# Fitting a nanobody to a helical DUF4164 surface

A helical surface that mixes acidic, basic and nonpolar side chains poses a chemical problem. Covering a nonpolar group releases water favorably, while covering a charged one strips away water that needs replacing, and a binder must manage both within a small space. The target here, a DUF4164 family protein from Pseudomonadota, presents such a surface to a nanobody (VHH). All structures and effects on binding are computed estimates, and none has been tested by experiment.

Target sequence: MADGNDAQRELNEITGALDVLFTLRVEFATWLEEAQSEERKEELDNVFRHVAAMEEEFQRRREAIAKQLAGG

Starting nanobody: EVQLVESGGGLVQPGGSLRLSCAASGRTDNVDAMGWYRQAPGKGRELVAGIDADGSLTGYADSVKGRFTISRDNAKNTLYLQMNSLRPEDTAVYYCAFFFIGGRGGRYIVTTYWGQGTLVTVSS

The two are predicted to dock like this:
């Protein structure tokens, strides 16, 4: 198990990654709405889905680290 | 249906501060994300700051990081942008946006509502 300093560092890094992933999710959502062709919509939907999945995974990891830090 | 009204723009000297507000009305209980965008004359619209529905995630353009803060008052259904240390290059019309993201048949469908915009001019 990581000690408290290592866990806090990982929490900070994951929070930063989540902010980037969220920003990308918002950007891709805008691009998906603006897309003019079915081919472009399908391409953007695929990317958006992967970004959303990564965000969910990192949120789970952040939640787990936060519980570890609270539990001692 | 969602209606968004921005306010708080104006003329300010470099180094000054402004706080923009975006009052939302209508059905906002299922909003997925909100954001502030800006558009300078002759340029494309760019994301300035975003915040997710529960306020746990935020994102900022590199050019405003450390100077601007996005926040939401759920009780008043209002999105804010605190803008500090303003520079002439921050001059733009600022728009708020509410994003609703749904799915049908496995493909994401996005509906976006925009305000009419509020002008921020940073000049001496």
């Amino acid at each position: 198990m990581a000690d408290g300093n290592d866990a806090q560092r990982e929490l900070n890094e994951i929070t930063g990654a989540l902010d980037v992933l969220f920003t990308l999710r918002v950007e891709f959502a805008t691009w998906l709405e603006e897309a003019q062709s079915e081919e472009r919509k399908e391409e953007l939907d695929n990317v958006f889905r992967h970004v959303a999945a990564m965000e969910e995974e990192f949120q789970r990891r952040r939640e787990a680290i936060a519980k570890q830090l609270a539990g001692g | 249906e969602v209606q968004l009204v921005e306010s708080g723009g104006g003329l300010v000297q470099p180094g000054g501060s402004l706080r923009l507000s975006c009052a939302a009305s209508g059905r906002t209980d299922n909003v997925d994300a909100m954001g502030w965008y800006r558009q300078a004359p002759g340029k494309g619209r760019e994301l300035v700051a975003g915040i997710d529905a529960d306020g746990s995630l935020t994102g900022y353009a590199d050019s405003v990081k450390g100077r601007f803060t996005i926040s939401r008052d759920n009780a008043k259904n209002t999105l804010y942008l605190q803008m500090n240390s303003l520079r002439p290059e921050d001059t733009a019309v600022y728009y708020c946006a509410f994003f609703f993201i749904g799915g049908r048949g496995g493909r994401y469908i996005v509906t976006t509502y925009w305000g009419q915009g509020t002008l921020v001019t940073v000049s001496s």

Residues are numbered sequentially along each chain, without an antibody numbering scheme. Each variant is compared with its parent, the best design so far.

## S56E

Binder S56, in CDR2, only grazes target R62. Is a glutamate here predicted to hurt binding?

Prediction: Yes, binding suffers, and the parent stays. The variant has no reliable modeled pose, so contacts cannot explain the result. Pairing with R62 looks plausible, but the target is acidic overall and may disfavor another negative charge.

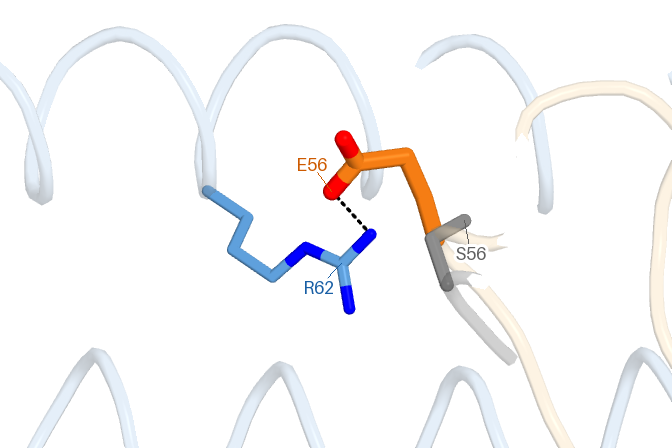
S56E near target R62, with the old side chain gray, the new one orange and target residues blue. Throughout, dashed lines are the polar contacts of just the one model drawn; a bond that most other predictions lack is treated as absent in the text.

## L57K

Binder L57, also in CDR2, rests against target L18 and F22. Would the L57K variant be expected to bind less well than the parent?

Prediction: Yes, less well, so leucine remains. This variant cannot be placed on the target with confidence. A reasonable inference is that charged lysine is a poor substitute for leucine beside two nonpolar side chains.

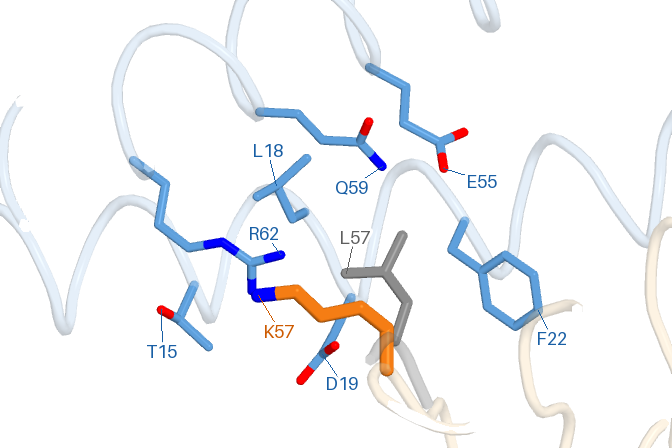
L57K laid onto the parent's pose, with target residues including L18, F22, E55 and Q59.

## A33I

In CDR1, the methyl group of binder A33 touches target F22. Will isoleucine let the modeled binder engage the target more strongly?

Prediction: Yes, far more strongly, and A33I is carried forward. I33 contacts both F22 and V26 of the target, probably filling nonpolar space that alanine leaves empty. Elsewhere, binder S56 gains a backbone hydrogen bond with target R62, binder L57 reaches target Q59, and binder F99 shifts from target V26 to A29.

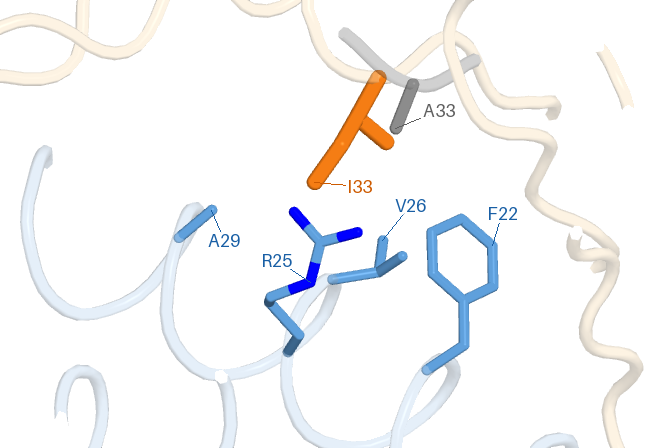
A33I with target F22, R25, V26 and A29.

## F99L

Binder F99, in CDR3, now lies against target A29 and T30. Is the smaller leucine expected to improve binding, or is it a liability?

Prediction: It improves binding, and F99L joins the parent. L99 only brushes those two residues, and binder V110 loses its contact with target L32, so the contacts do not explain the gain. Possibly the aromatic ring is too bulky for this spot.

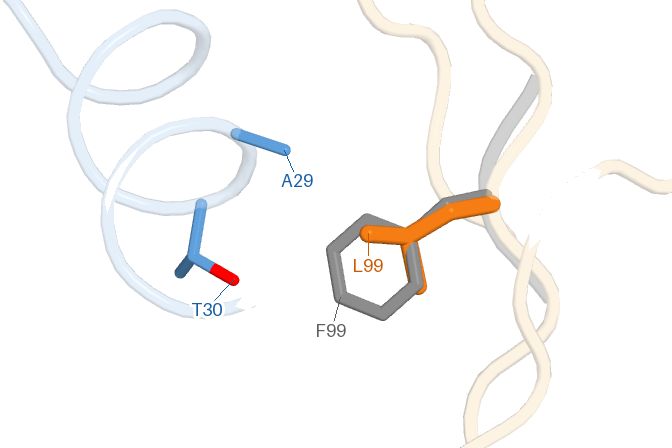
F99L beside target A29 and T30.

## G59N

Binder G59, in CDR2, makes marginal contact with target D19, F22 and T23. Does G59N weaken or strengthen the predicted association?

Prediction: It weakens it greatly, and glycine stays. N59 presses against target F22 and T23, and binder I33 reaches target R25. However, binder L47, S56 and L57 lose their respective contacts with target E27, R62 and Q59, and binder D52 comes close to the like charge of target E55. The added side chain seems to disturb the fit around it.

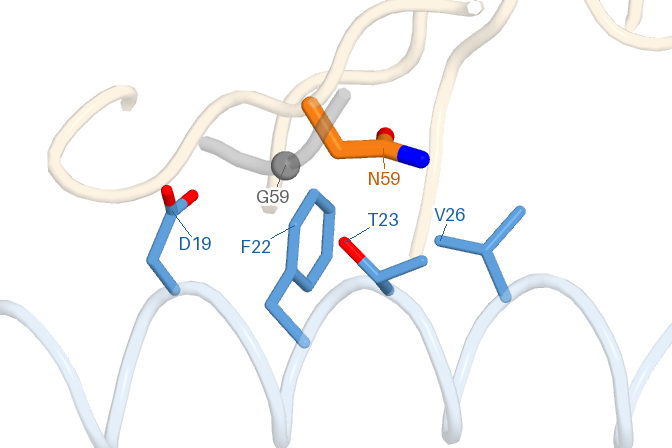
G59N with target D19, F22, T23 and V26.

## Y108F

Binder Y108, in CDR3, packs against target F48 and R49 and forms a backbone hydrogen bond with target D45. Does removing its hydroxyl hurt predicted binding?

Prediction: No, it is essentially neutral, and the parent keeps tyrosine. F108 makes the same contacts, which suggests that the ring and backbone do the work.

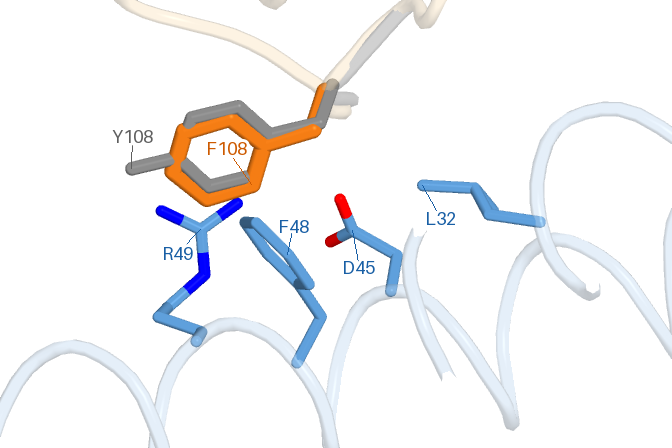
Y108F among target L32, D45, F48 and R49.

## T112E

Binder T112, in CDR3, hydrogen bonds to target E33 through both backbone and side chain. Would the T112E variant be expected to bind less well than the parent?

Prediction: Yes, less well, so it is dropped. E112 lies against target T30 and E33 without those bonds, bringing its charge near target E33 and E34. Repulsion is the likely cost, and a new salt bridge from binder K65 to target D19 does not make up for it.

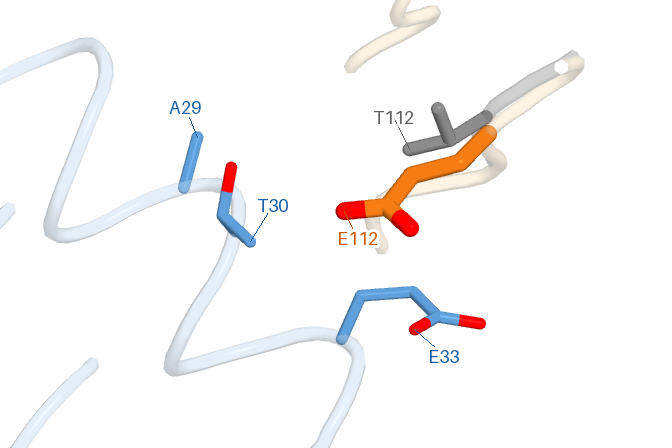
T112E beside target A29, T30 and E33.

## L57N

In the current parent, binder L57 contacts target L18, F22, E55 and Q59. Will the polar asparagine give stronger modeled engagement?

Prediction: No, engagement is weaker, and leucine is retained. N57 keeps F22 and adds a hydrogen bond to target R62, but gives up the other three contacts. The new bond apparently cannot repay the lost packing.

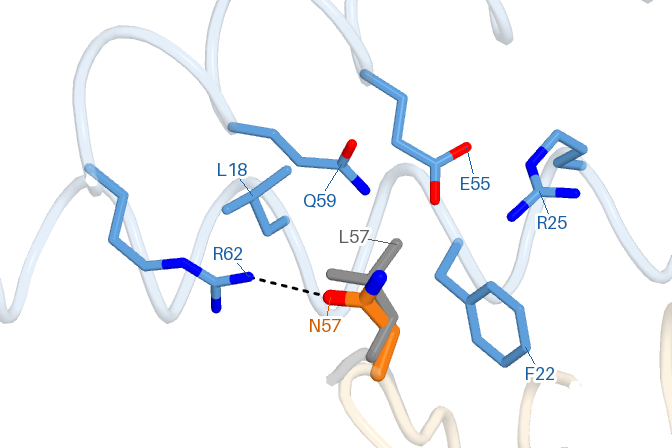
L57N with target L18, F22, R25, E55, Q59 and R62.

## L57Y

Binder L57 still spans target L18, F22, E55 and Q59. Does the larger, aromatic tyrosine improve predicted binding, or is it a liability?

Prediction: It is a severe liability, and the parent stands. Y57 touches target F22 and Q59 and hydrogen bonds to Q59 and R62, but loses L18 and E55. Backbone hydrogen bonds from binder S56, Y60 and T112 to target R62, T23 and E33, respectively, also disappear. Together with the lysine and asparagine variants, this suggests a site suited to leucine's size and nonpolar character.

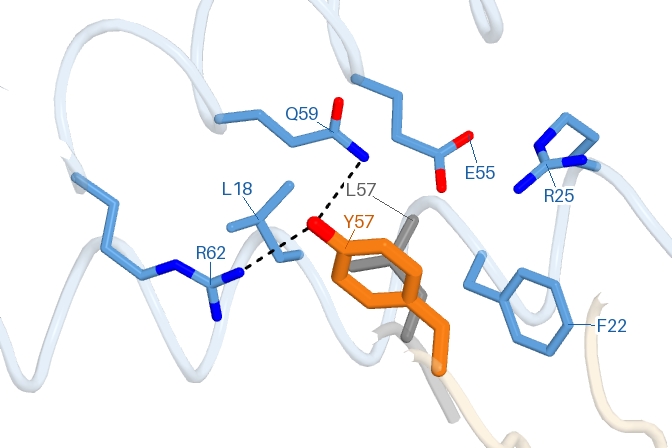
L57Y with target L18, F22, R25, E55, Q59 and R62.

## T112I

Binder T112 is hydrogen bonded to target E33. Isoleucine shares its branched shape but has no hydroxyl. Does T112I weaken or strengthen the computed association?

Prediction: It strengthens it, and this variant becomes the parent. I112 trades the hydrogen bonds for packing against target T30 and E33. Binder Y37 also gains packing with target T30, and binder V110 regains target L32. Both glutamate and isoleucine give up threonine's bonds, so their opposite outcomes probably reflect the value of covering this patch without adding negative charge.

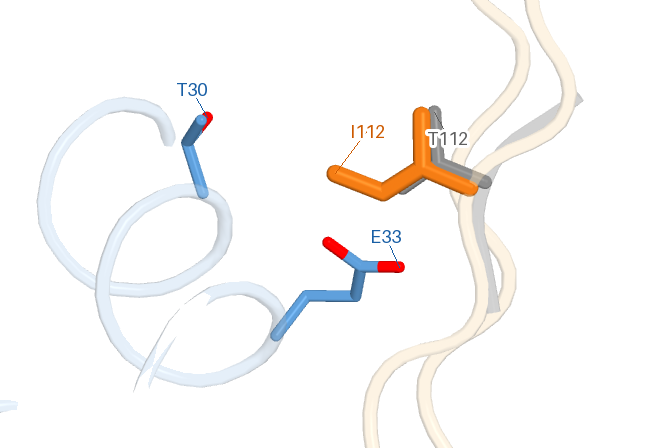
T112I beside target T30 and E33.

## G106R

Binder G106, in CDR3, makes a backbone hydrogen bond with target R49. Is arginine here predicted to hurt binding?

Prediction: No, it makes little difference, and it is not adopted. R106 only skims target D45 and R49, with no salt bridge and without the earlier hydrogen bond. That bond may therefore contribute little.

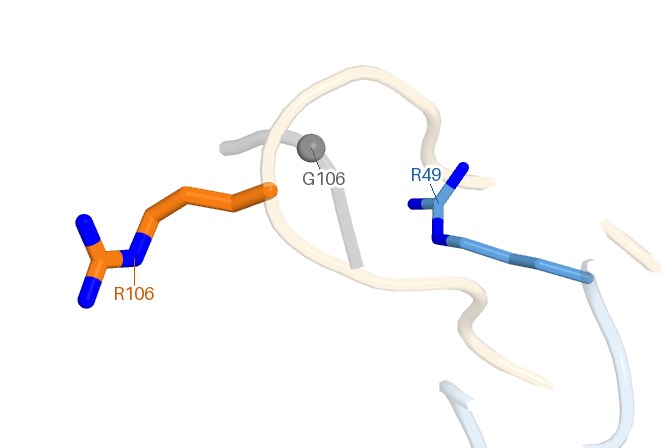
G106R near target R49.

## T58G

Binder T58, in CDR2, has only slight contact with target D19 and F22. Would a variant lacking this side chain be expected to bind less well?

Prediction: No, about as well, and threonine stays. G58 remains just as peripheral. Binder L47 gains contact with target T23 and binder K65 forms a salt bridge with target D19, while binder Y60 loses its backbone hydrogen bond to T23. These shifts may roughly cancel.

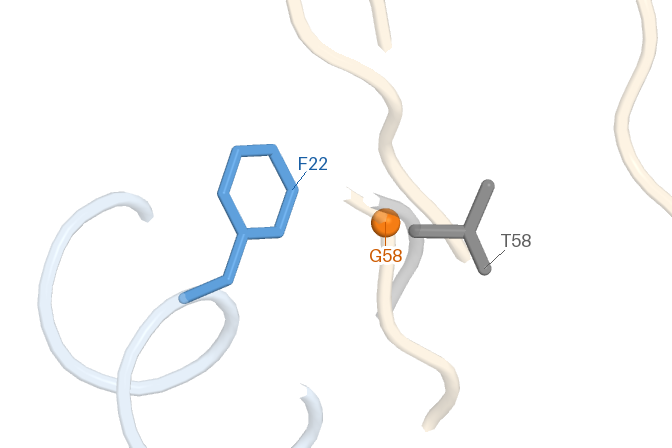
T58G near target F22.

## T111V

Binder T111, in CDR3, scarcely reaches target E33. Will replacing its hydroxyl with a methyl group let the modeled binder engage more strongly?

Prediction: No, about as strongly, and the parent is unchanged. V111 makes the same faint contact, so the added nonpolar surface probably has little to cover.

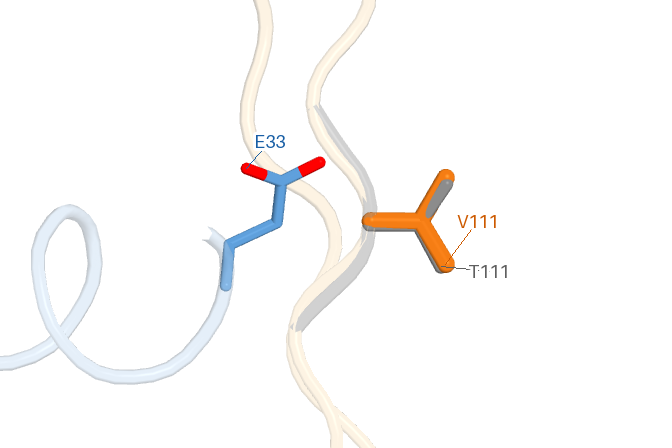
T111V near target E33.

## G59P

Binder G59 lightly touches target D19, F22 and T23. Is rigid proline expected to improve binding, or is it a liability?

Prediction: It is a major liability and is discarded. P59 packs against target F22, but binder Y37, L47 and L57 lose packing with target T30, E27 and E55, respectively. Asparagine and proline both add local contact while disrupting other contacts, which suggests that this position needs glycine's small size or backbone freedom.

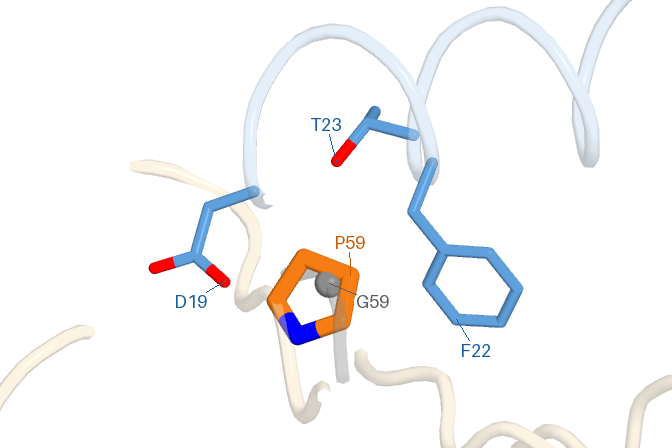
G59P with target D19, F22 and T23.

## Y108F in the parent carrying T112I

Binder Y108 still lies against target F48 and R49, with its backbone bonded to target D45. Does phenylalanine weaken or strengthen the predicted association in this background?

Prediction: It does neither, and tyrosine remains. F108 preserves all three contacts, again implying that the hydroxyl is dispensable.

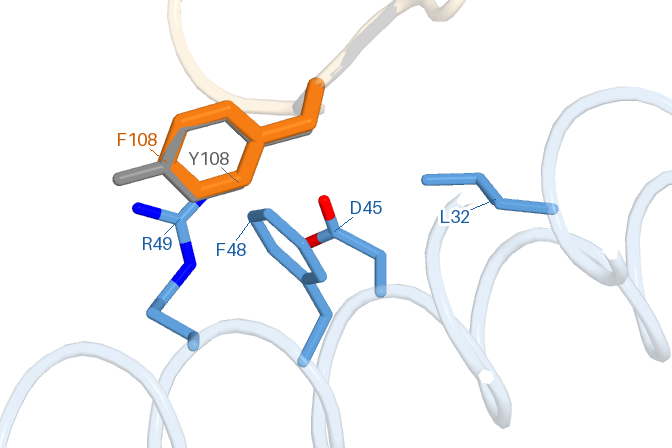
Y108F with target L32, D45, F48 and R49.

## S56K

Binder S56 now has a backbone hydrogen bond with target R62. Does placing lysine near that arginine hurt predicted binding?

Prediction: No, the effect is essentially neutral, and serine stays. K56 loses the bond and only grazes R62. The contrast with glutamate fits the idea that this acidic target tolerates positive charge more readily, although the two mutations are made in different parents.

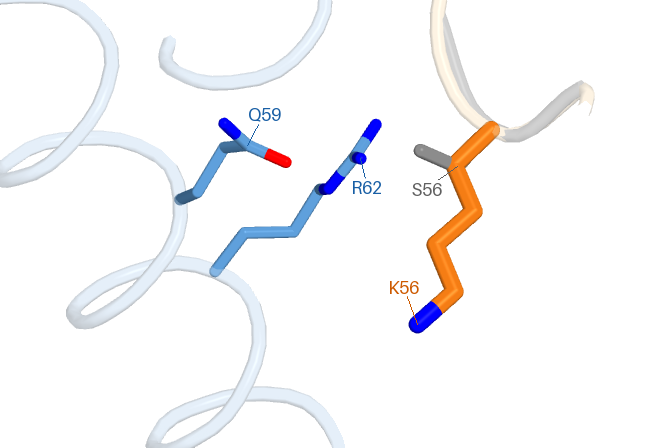
S56K near target Q59 and R62.

## The resulting design

The best design carries A33I, F99L and T112I. It is predicted to bind far better than the starting nanobody, and its interface is modeled with confidence.

Final sequence: EVQLVESGGGLVQPGGSLRLSCAASGRTDNVDIMGWYRQAPGKGRELVAGIDADGSLTGYADSVKGRFTISRDNAKNTLYLQMNSLRPEDTAVYYCAFLFIGGRGGRYIVTIYWGQGTLVTVSS

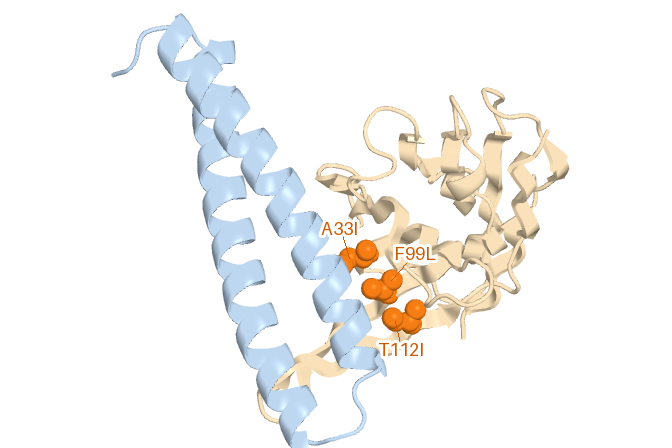
The whole final complex, with the target pale blue, the binder pale orange and the side chains from A33I, F99L and T112I as orange spheres.

## What this target wants from a binder

The predictions favor medium-sized aliphatic side chains along the target's helical face. Binder I33 covers target F22 and V26, binder L57 covers target L18 and F22, and binder I112 covers target T30 and E33. At binder position 99, leucine is preferred to phenylalanine despite making less contact.

Framework residues Y37 and L47 and CDR3 residue V110 extend the binder's coverage from target V26 to E33. Binder I101 and an aromatic ring at 108, either tyrosine or phenylalanine, meet target F48, while binder R107 pairs with target E38. Of these positions only 108 is varied, so the others' roles rest on modeled contacts alone.

The predictions favor keeping glycine at binder position 59, avoiding glutamate at 56 and 112, and avoiding lysine, asparagine or tyrosine in place of L57. The mutations tried at 58, 106 and 111 change little. On this surface, well-fitted nonpolar packing is expected to be worth more than a hydrogen bond gained at its expense.